# Editing a minibinder against Flavobacterium 2'-5' RNA ligase

The target was 2'-5' RNA ligase from Flavobacterium.

Target sequence: MAKYSVVFHPSETVLEAVKLLKEQLSAKIGWFPSKNSLAHVTICEFDCEDITYEIIKSRIAEYCRYQIPFPVTFNDFGNYTNGAFFIAPTIESKLKMENVMREIPKQIPFSVNHKSVDPHISIGRQLNKEQLQIAYSLFQSVALNFICNGITLRIFNTIRKQYDILETIPFLSETKPEKEQWTLF

Starting binder sequence: QELTLEELLELMSEVSFDEDLSEEFNALRNQFFTAAEALGGTVDAESDDDSPEDPEYDDYVVDFGGQPFSFHRRAGDSNYSFYLFLRNVVQSQ

A model of the two together, with the target as the first chain:
């Protein structure tokens, strides 16, 4: 039994940019829970045995064969009432990501522990009202771009208390066979 | 900075951290982990990434150059090795 996470993994350039934003924020407000985590966009999280994981991975890979990579832009800031502060996608990027985010959990034959419905890249967590005001003052604009070209699977590391990257399943842009499509109706 | 690292260590070891003290814990925790990072640690909170729901952060890992220490919000004695390590680092300064 292990804990797994399914994410969009951004480019190295975006990872470094978000790391810099987190460092700039922490220079003003000190440590916060998400300060040192790697940037990502969560799709869902689940627990299963290794054999079940291999079945889920295979089903995700079949879905990914027929998906076309798409560019995304994250260009705005947002917050939740719980003190989360994050980077949000454009409306166009959000709609594209949400399509994938709805379909991936369907490949999992049981209820997932967590399913994201609002794509975002976390910066701060548990920020109080003053700290949120500082964050909005510090970060007036953002423009992060990357290609969603696959689905990254992660496993929870019980020593580090963080998710480690296992593998990325690429979007392959294949066309479904006509005979197979016909029989699925 | 109002508190020294020694004062932060004392408070972190003594304060009862239950759910109705979350804001007080969060403030003390943030100062404590800011100080730990100033000494060369890297602090991660255990967290799911996230719906808009508010997770409680009960578990943390502090890594000093490849040496991990666990910290638990309501841990009693389980934080002892981390506190001892930090005191030794401070005393060697």
């Amino acid at each position: 039994m292990a804990k797994y996470s399914v994410v969009f993994h951004p480019s190295e350039t975006v990872l470094e940019a978000v790391k810099l934003l987190k460092e700039q924020l922490s220079a003003k407000i000190g440590w916060f829970p998400s300060k040192n985590s790697l940037a990502h966009v969560t799709i869902c999280e689940f627990d299963c045995e290794d054999i079940t994981y291999e079945i889920i991975k295979s089903r995700i890979a079949e879905y990914c064969r027929y998906q076309i990579p798409f560019p995304v832009t994250f260009n705005d800031f947002g917050n939740y009432t719980n003190g989360a502060f994050f980077i949000a996608p454009t409306i166009e990027s959000k709609l594209k990501m949400e399509n994938v985010m709805r379909e991936i959990p369907k490949q999992i034959p049981f209820s997932v522990n967590h399913k994201s419905v609002d794509p975002h890249i976390s910066i701060g967590r548990q920020l109080n009202k003053e700290q949120l005001q500082i964050a909005y003052s510090l970060f007036q604009s953002v423009a992060l771009n990357f290609i969603c070209n696959g689905i990254t699977l992660r496993i929870f590391n019980t020593i580090r208390k963080q998710y480690d990257i296992l593998e990325t399943i690429p979007f392959l842009s294949e066309t479904k066979p006509e005979k197979e499509q016909w029989t699925l109706f | 900075q109002e508190l020294t690292l020694e004062e932060l260590l004392e408070l972190m070891s003594e304060v009862s951290f239950d759910e109705d003290l979350s804001e007080e814990f969060n403030a003390l925790r943030n100062q404590f982990f800011t100080a730990a990072e100033a000494l060369g640690g890297t602090v991660d909170a255990e967290s799911d990434d996230d719906s808009p729901e508010d997770p409680e952060y009960d578990d943390y890992v502090v890594d000093f150059g490849g040496q991990p220490f666990s910290f638990h919000r309501r841990a009693g004695d389980s934080n002892y090795s981390f506190y001892l390590f930090l005191r030794n680092v401070v005393q060697s300064q």

All structures and binding effects described here were predicted by computation rather than measured in a laboratory.

## Trial 1: R to T at position 29

In the binder's second helix, R29 lay against target W31 and hydrogen-bonded to target Q126. With threonine there, predicted binding ended up about the same, and the edit was not kept. T29 made no steady contact, suggesting that the arginine's interactions were dispensable.

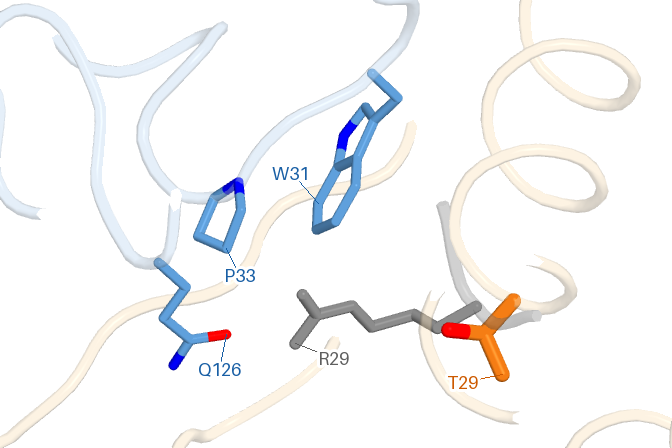
R to T at position 29, with the old side chain gray, the new one orange, and target W31, P33 and Q126 blue. Only one of the repeated predictions is pictured each time, with dashes for its possible hydrogen bonds; the text counts only contacts that most of the models share.

## Trial 2: E to Q at position 46

Binder E46, in the first strand, formed a salt bridge with target K3 and touched F156. With glutamine in place, the binder was predicted to bind worse, and the edit was dropped. Q46 touched target F156 and Y163 but lacked the charge to pair with K3, a likely cause.

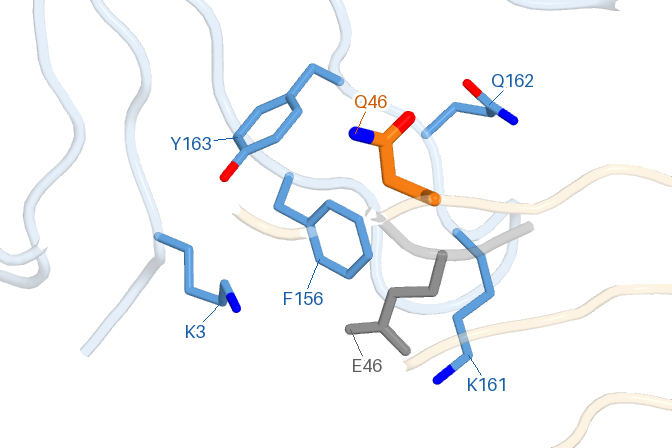
E to Q at position 46, near target K3, F156 and Y163.

## Trial 3: A to L at position 45

First-strand A45 rested against target W31 and P33 and made a backbone hydrogen bond to Q162. With leucine, the complex was expected to be less stable, so alanine stayed. L45 still touched both rings but lost the hydrogen bond, perhaps because its branched, nonpolar side chain displaced the strand.

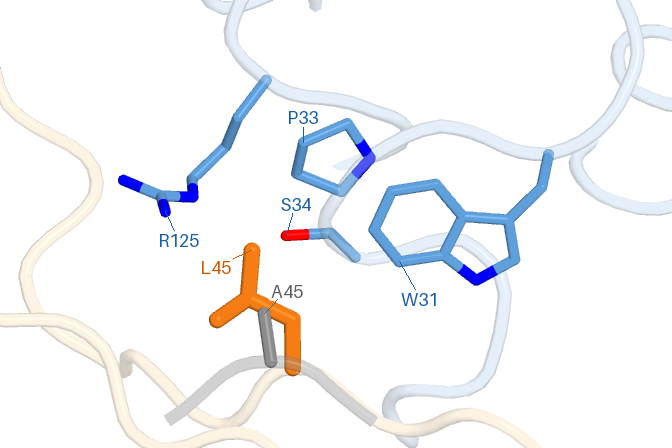
A to L at position 45, near target W31, P33, S34 and R125.

## Trial 4: R to M at position 29, D to E at 44, A to V at 45, D to E at 49

Binder R29 and A45 both touched target W31, strand residue D44 met target Q162, and loop residue D49 hydrogen-bonded to target T42. According to the structural model, these edits greatly decreased binding, and none was kept.

The binder shifted. M29 only grazed target W31, V45 lost the backbone bond to target Q162, and E49 had no steady partner, although E44 gained a hydrogen bond to Q162. Binder V43 also lost its backbone bond to W31. The disturbed strand may explain the decline, but no single edit could be blamed.

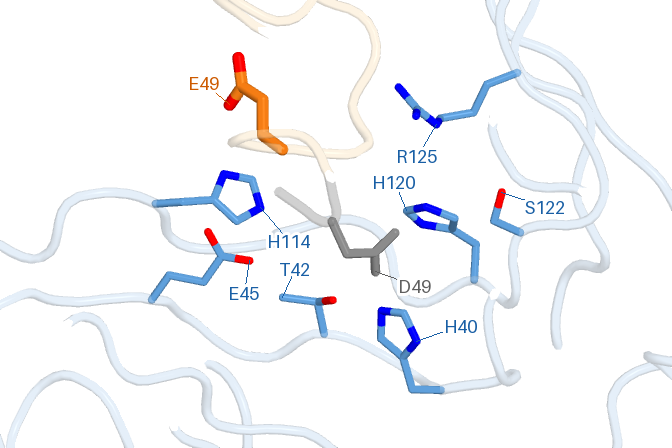
D to E at position 49, near target H40, T42 and R125.

## Trial 5: T to V at position 34, A to V at 45, D to A at 50, Y to F at 60

Helix residue T34 hydrogen-bonded to the backbone of target W31, which binder A45 and Y60 also touched. Loop residue D50 formed a salt bridge with target R125. The variant's predicted affinity sank far below that of the best design so far, and it was discarded. It could not be placed reliably on the target, so the removal of polar groups remained only a possible explanation.

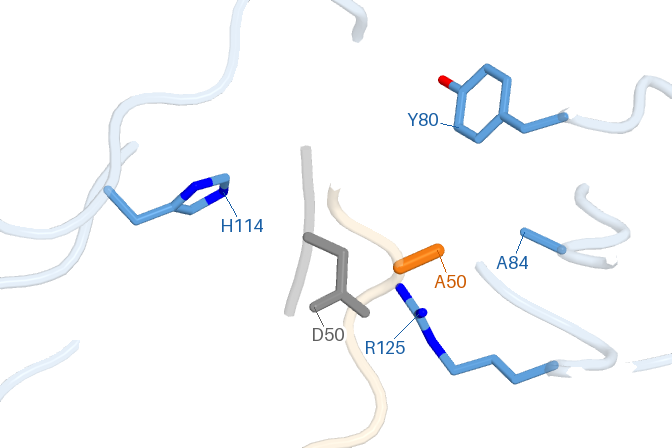
D to A at position 50, with the variant laid onto the earlier design's pose near target Y80, H114 and R125.

## Trial 6: N to H at position 26, S to F at 47, D to Q at 49 and 50

Helix residue N26 grazed target Q126, and strand residue S47 had no steady partner. Binder D49 and D50 engaged target T42 and R125, respectively. Checked in silico, the set looked like a large downgrade and was dropped.

H26 changed little, F47 lay against target P33 and R125, Q49 only brushed R125, and Q50 met target H114 and H120. The lost salt bridge may have mattered, as may binder A45's lost contact with P33.

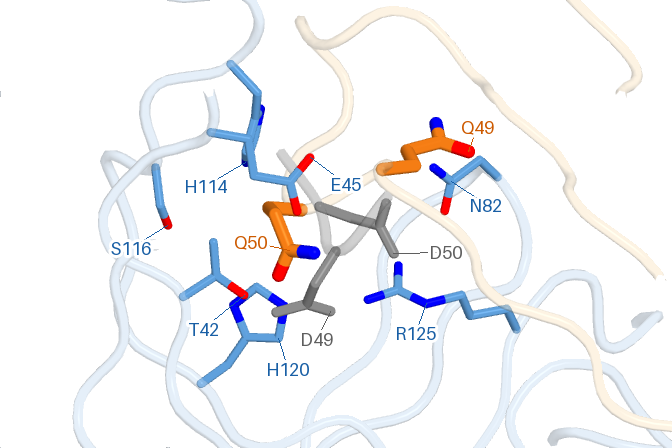
D to Q at positions 49 and 50, near target T42, H114, H120 and R125.

## Trial 7: R to T at position 29, S to D at 47, D to G at 50, S to N at 51

Binder R29 contacted target W31 and Q126, S47 was unengaged, D50 held target H120 and R125, and S51 grazed target H114. Predicted binding ended up far worse, and the starting design remained.

T29 had no steady partner, D47 and G50 made only glancing contacts, and N51 rested on target H114. Since the position 29 edit was neutral alone, the strand and loop changes seemed likelier causes. Glycine both removed a charge and may have loosened the loop.

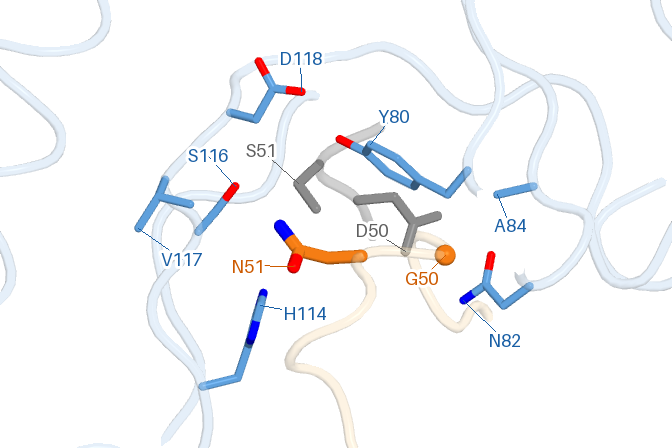
D to G at position 50 and S to N at 51, with the old binder laid onto the new pose near target Y80, N82 and H114.

## Trial 8: D to F at position 44

First-strand D44 touched only target Q162. With phenylalanine in place, the binder was predicted to bind better, and this became the best design so far. F44 lay against both N36 and Q162 of the target, and binder A45 gained a backbone hydrogen bond to target R125. The broad ring probably covered these amide-bearing residues better than a short acid could.

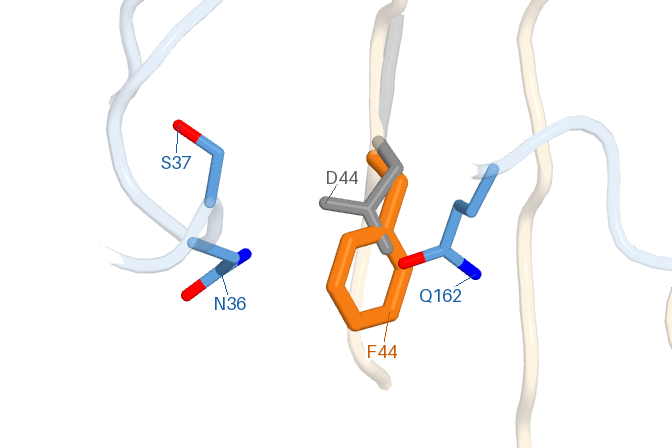
D to F at position 44, near target N36, S37 and Q162.

## Trial 9: N to R at position 30, F to D at 44, S to D at 47, D to Y at 58

Helix residue N30 touched target W31, F44 covered target N36 and Q162, and S47 grazed target R125, with which second-strand D58 formed a salt bridge. Given these edits, the complex was expected to be far less stable, and they were dropped.

R30 bonded to the backbone of target Q126, and D47 gained partners including target R154. However, D44 made only faint contacts, and Y58 traded the salt bridge for contact with target P33 and Q126. Undoing the favorable phenylalanine probably contributed.

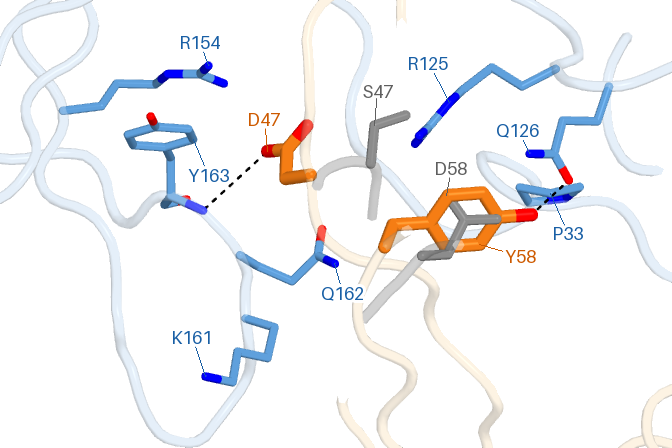
S to D at position 47 and D to Y at 58, with the old binder laid onto the new pose near target P33, R125 and R154.

## Trial 10: D to S at position 48

Loop residue D48 had no steady target contact at this stage. Checked in silico, serine looked like an upgrade and was carried forward with F44. S48 had no steady contact either, but binder E46 and P52 gained hydrogen bonds to target S37 and N82, respectively, while E46 left target F156 and Y163. Removing a charge from this acidic loop may have helped it settle, although direct contacts did not explain the gain.

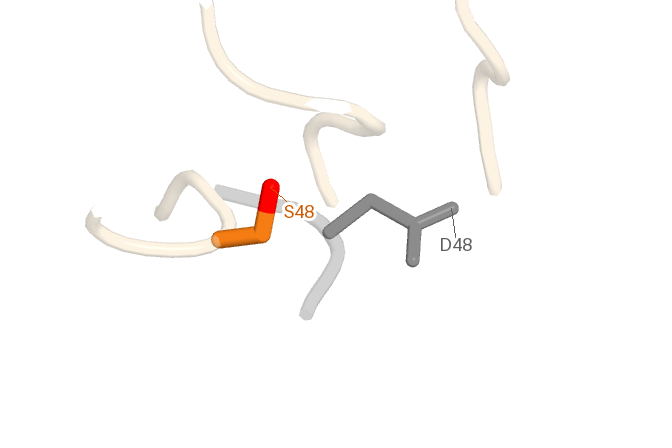
D to S at position 48, with no target residue close enough to draw.

## Trial 11: E to T at position 37, V to M at 43, E to Y at 46, D to H at 49

Helix residue E37 formed a salt bridge with target K35 and a hydrogen bond to N36. Binder V43's backbone bonded to target W31 and N36, E46 bonded to target S37, and D49 touched target H114. Computed affinity fell far below that of the best design so far, and the variant was discarded.

M43 and H49 preserved the old contacts, and Y46 reached target E45, F156 and Y163. T37 lost its partners, making this short, uncharged replacement a plausible but unproven cause.

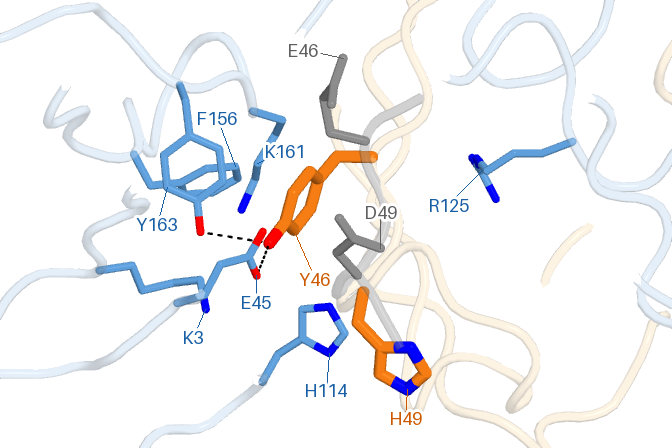
E to Y at position 46 and D to H at 49, near target E45, H114, F156 and Y163.

## Trial 12: E to Q at position 37, D to N at 50, Y to L at 57, D to L at 58

Binder E37 and D58 paired with target K35 and R125, respectively. D50 grazed target H114, and second-strand Y57 hydrogen-bonded to target K3. According to the model, the edits sharply decreased binding, and none was kept. No dependable bound arrangement emerged, possibly because the acids that had paired with the target's basic residues were gone.

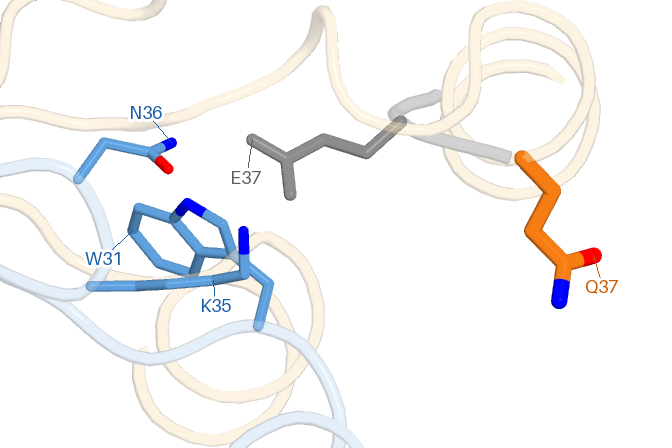
E to Q at position 37, with the variant laid onto the earlier design's pose near target W31, K35 and N36.

## Trial 13: H to Q at position 72

Third-strand H72 made no steady target contact. With glutamine, predicted binding ended up about as before, and histidine stayed. Q72 was equally unengaged. Elsewhere, binder D50 gained contacts and D59 lost them, with no evident net effect.

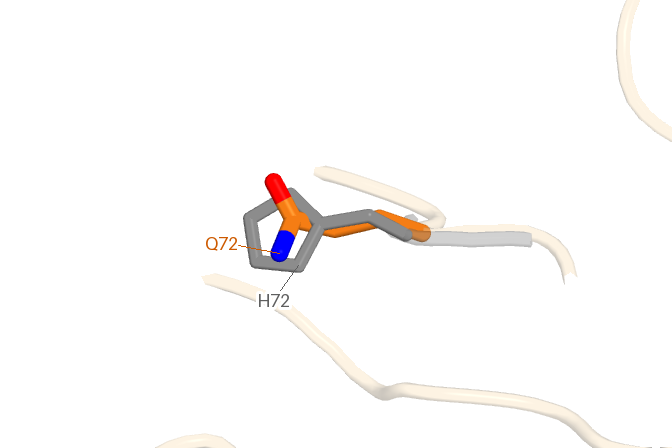
H to Q at position 72, with no target residue close enough to draw.

## Trial 14: A to E at position 45, D to N at 49, S to G at 51, D to N at 59

Binder A45 contacted target W31, P33 and R125. D49 touched target H114, S51 grazed target Y80 and H114, and second-strand D59 lay against target F156 and formed a salt bridge with K161. With these edits in place, the binder was predicted to bind better, and all were kept.

Binder E45 stayed against target W31 and P33, hydrogen-bonded to S34 and S37, and formed a salt bridge with R125. G51 gained a backbone bond to target N82, N49 made only light contacts, and N59 kept its packing without the salt bridge. Unlike leucine, glutamate could apparently satisfy the polar groups beside the rings, though its contribution was not isolated.

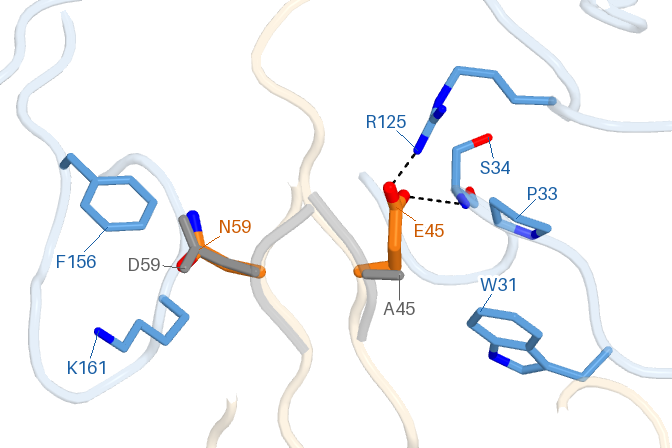
A to E at position 45 and D to N at 59, near target W31, P33, S34, R125, F156 and K161.

## Trial 15: E to T at position 23

Second-helix E23 had no steady target contact. With threonine, the complex was expected to be about as stable as before, and the edit was not kept. T23 also lacked a partner, which probably explained the indifference.

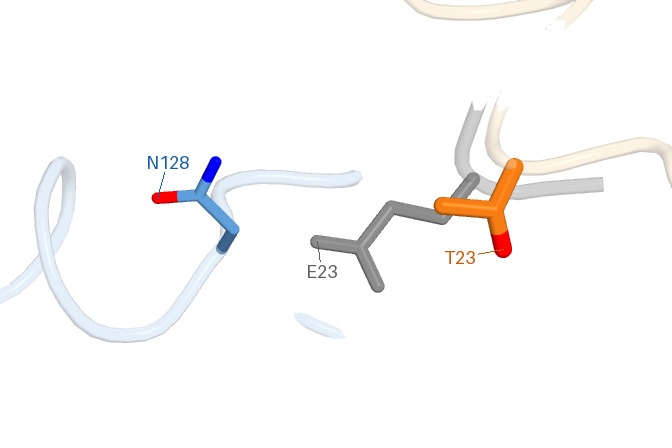
E to T at position 23, near target N128.

## The final design

The best design overall came from trial 14 and carried F44, E45, S48, N49, G51 and N59. It was predicted to bind far better than the starting design, with a confidently modelled interface.

Final binder sequence: QELTLEELLELMSEVSFDEDLSEEFNALRNQFFTAAEALGGTVFEESSNDGPEDPEYDNYVVDFGGQPFSFHRRAGDSNYSFYLFLRNVVQSQ

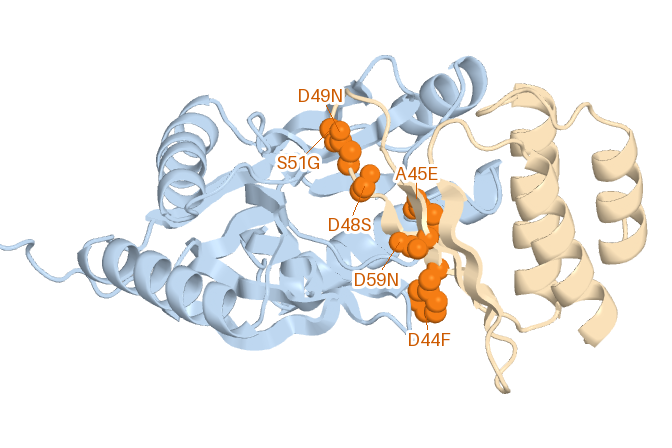
The final complex, with the target pale blue, the binder pale orange, and side chains that differ from the start as orange spheres.

The predictions favored surrounding target W31 with binder N30, F33, T34, V43, E45 and Y60, with V43's backbone bonded to target W31 and N36. They favored an aromatic ring at binder position 44 and a small, neutral residue at 48. Combined edits also supported, less directly, glutamates at 37 and 45 to meet target K35 and R125, and glycine at 51 beside target N82.

They disfavored leucine at binder position 45 and glutamine at 46, along with every tested combination that placed valine at 45 or removed the acid at 37, 50 or 58.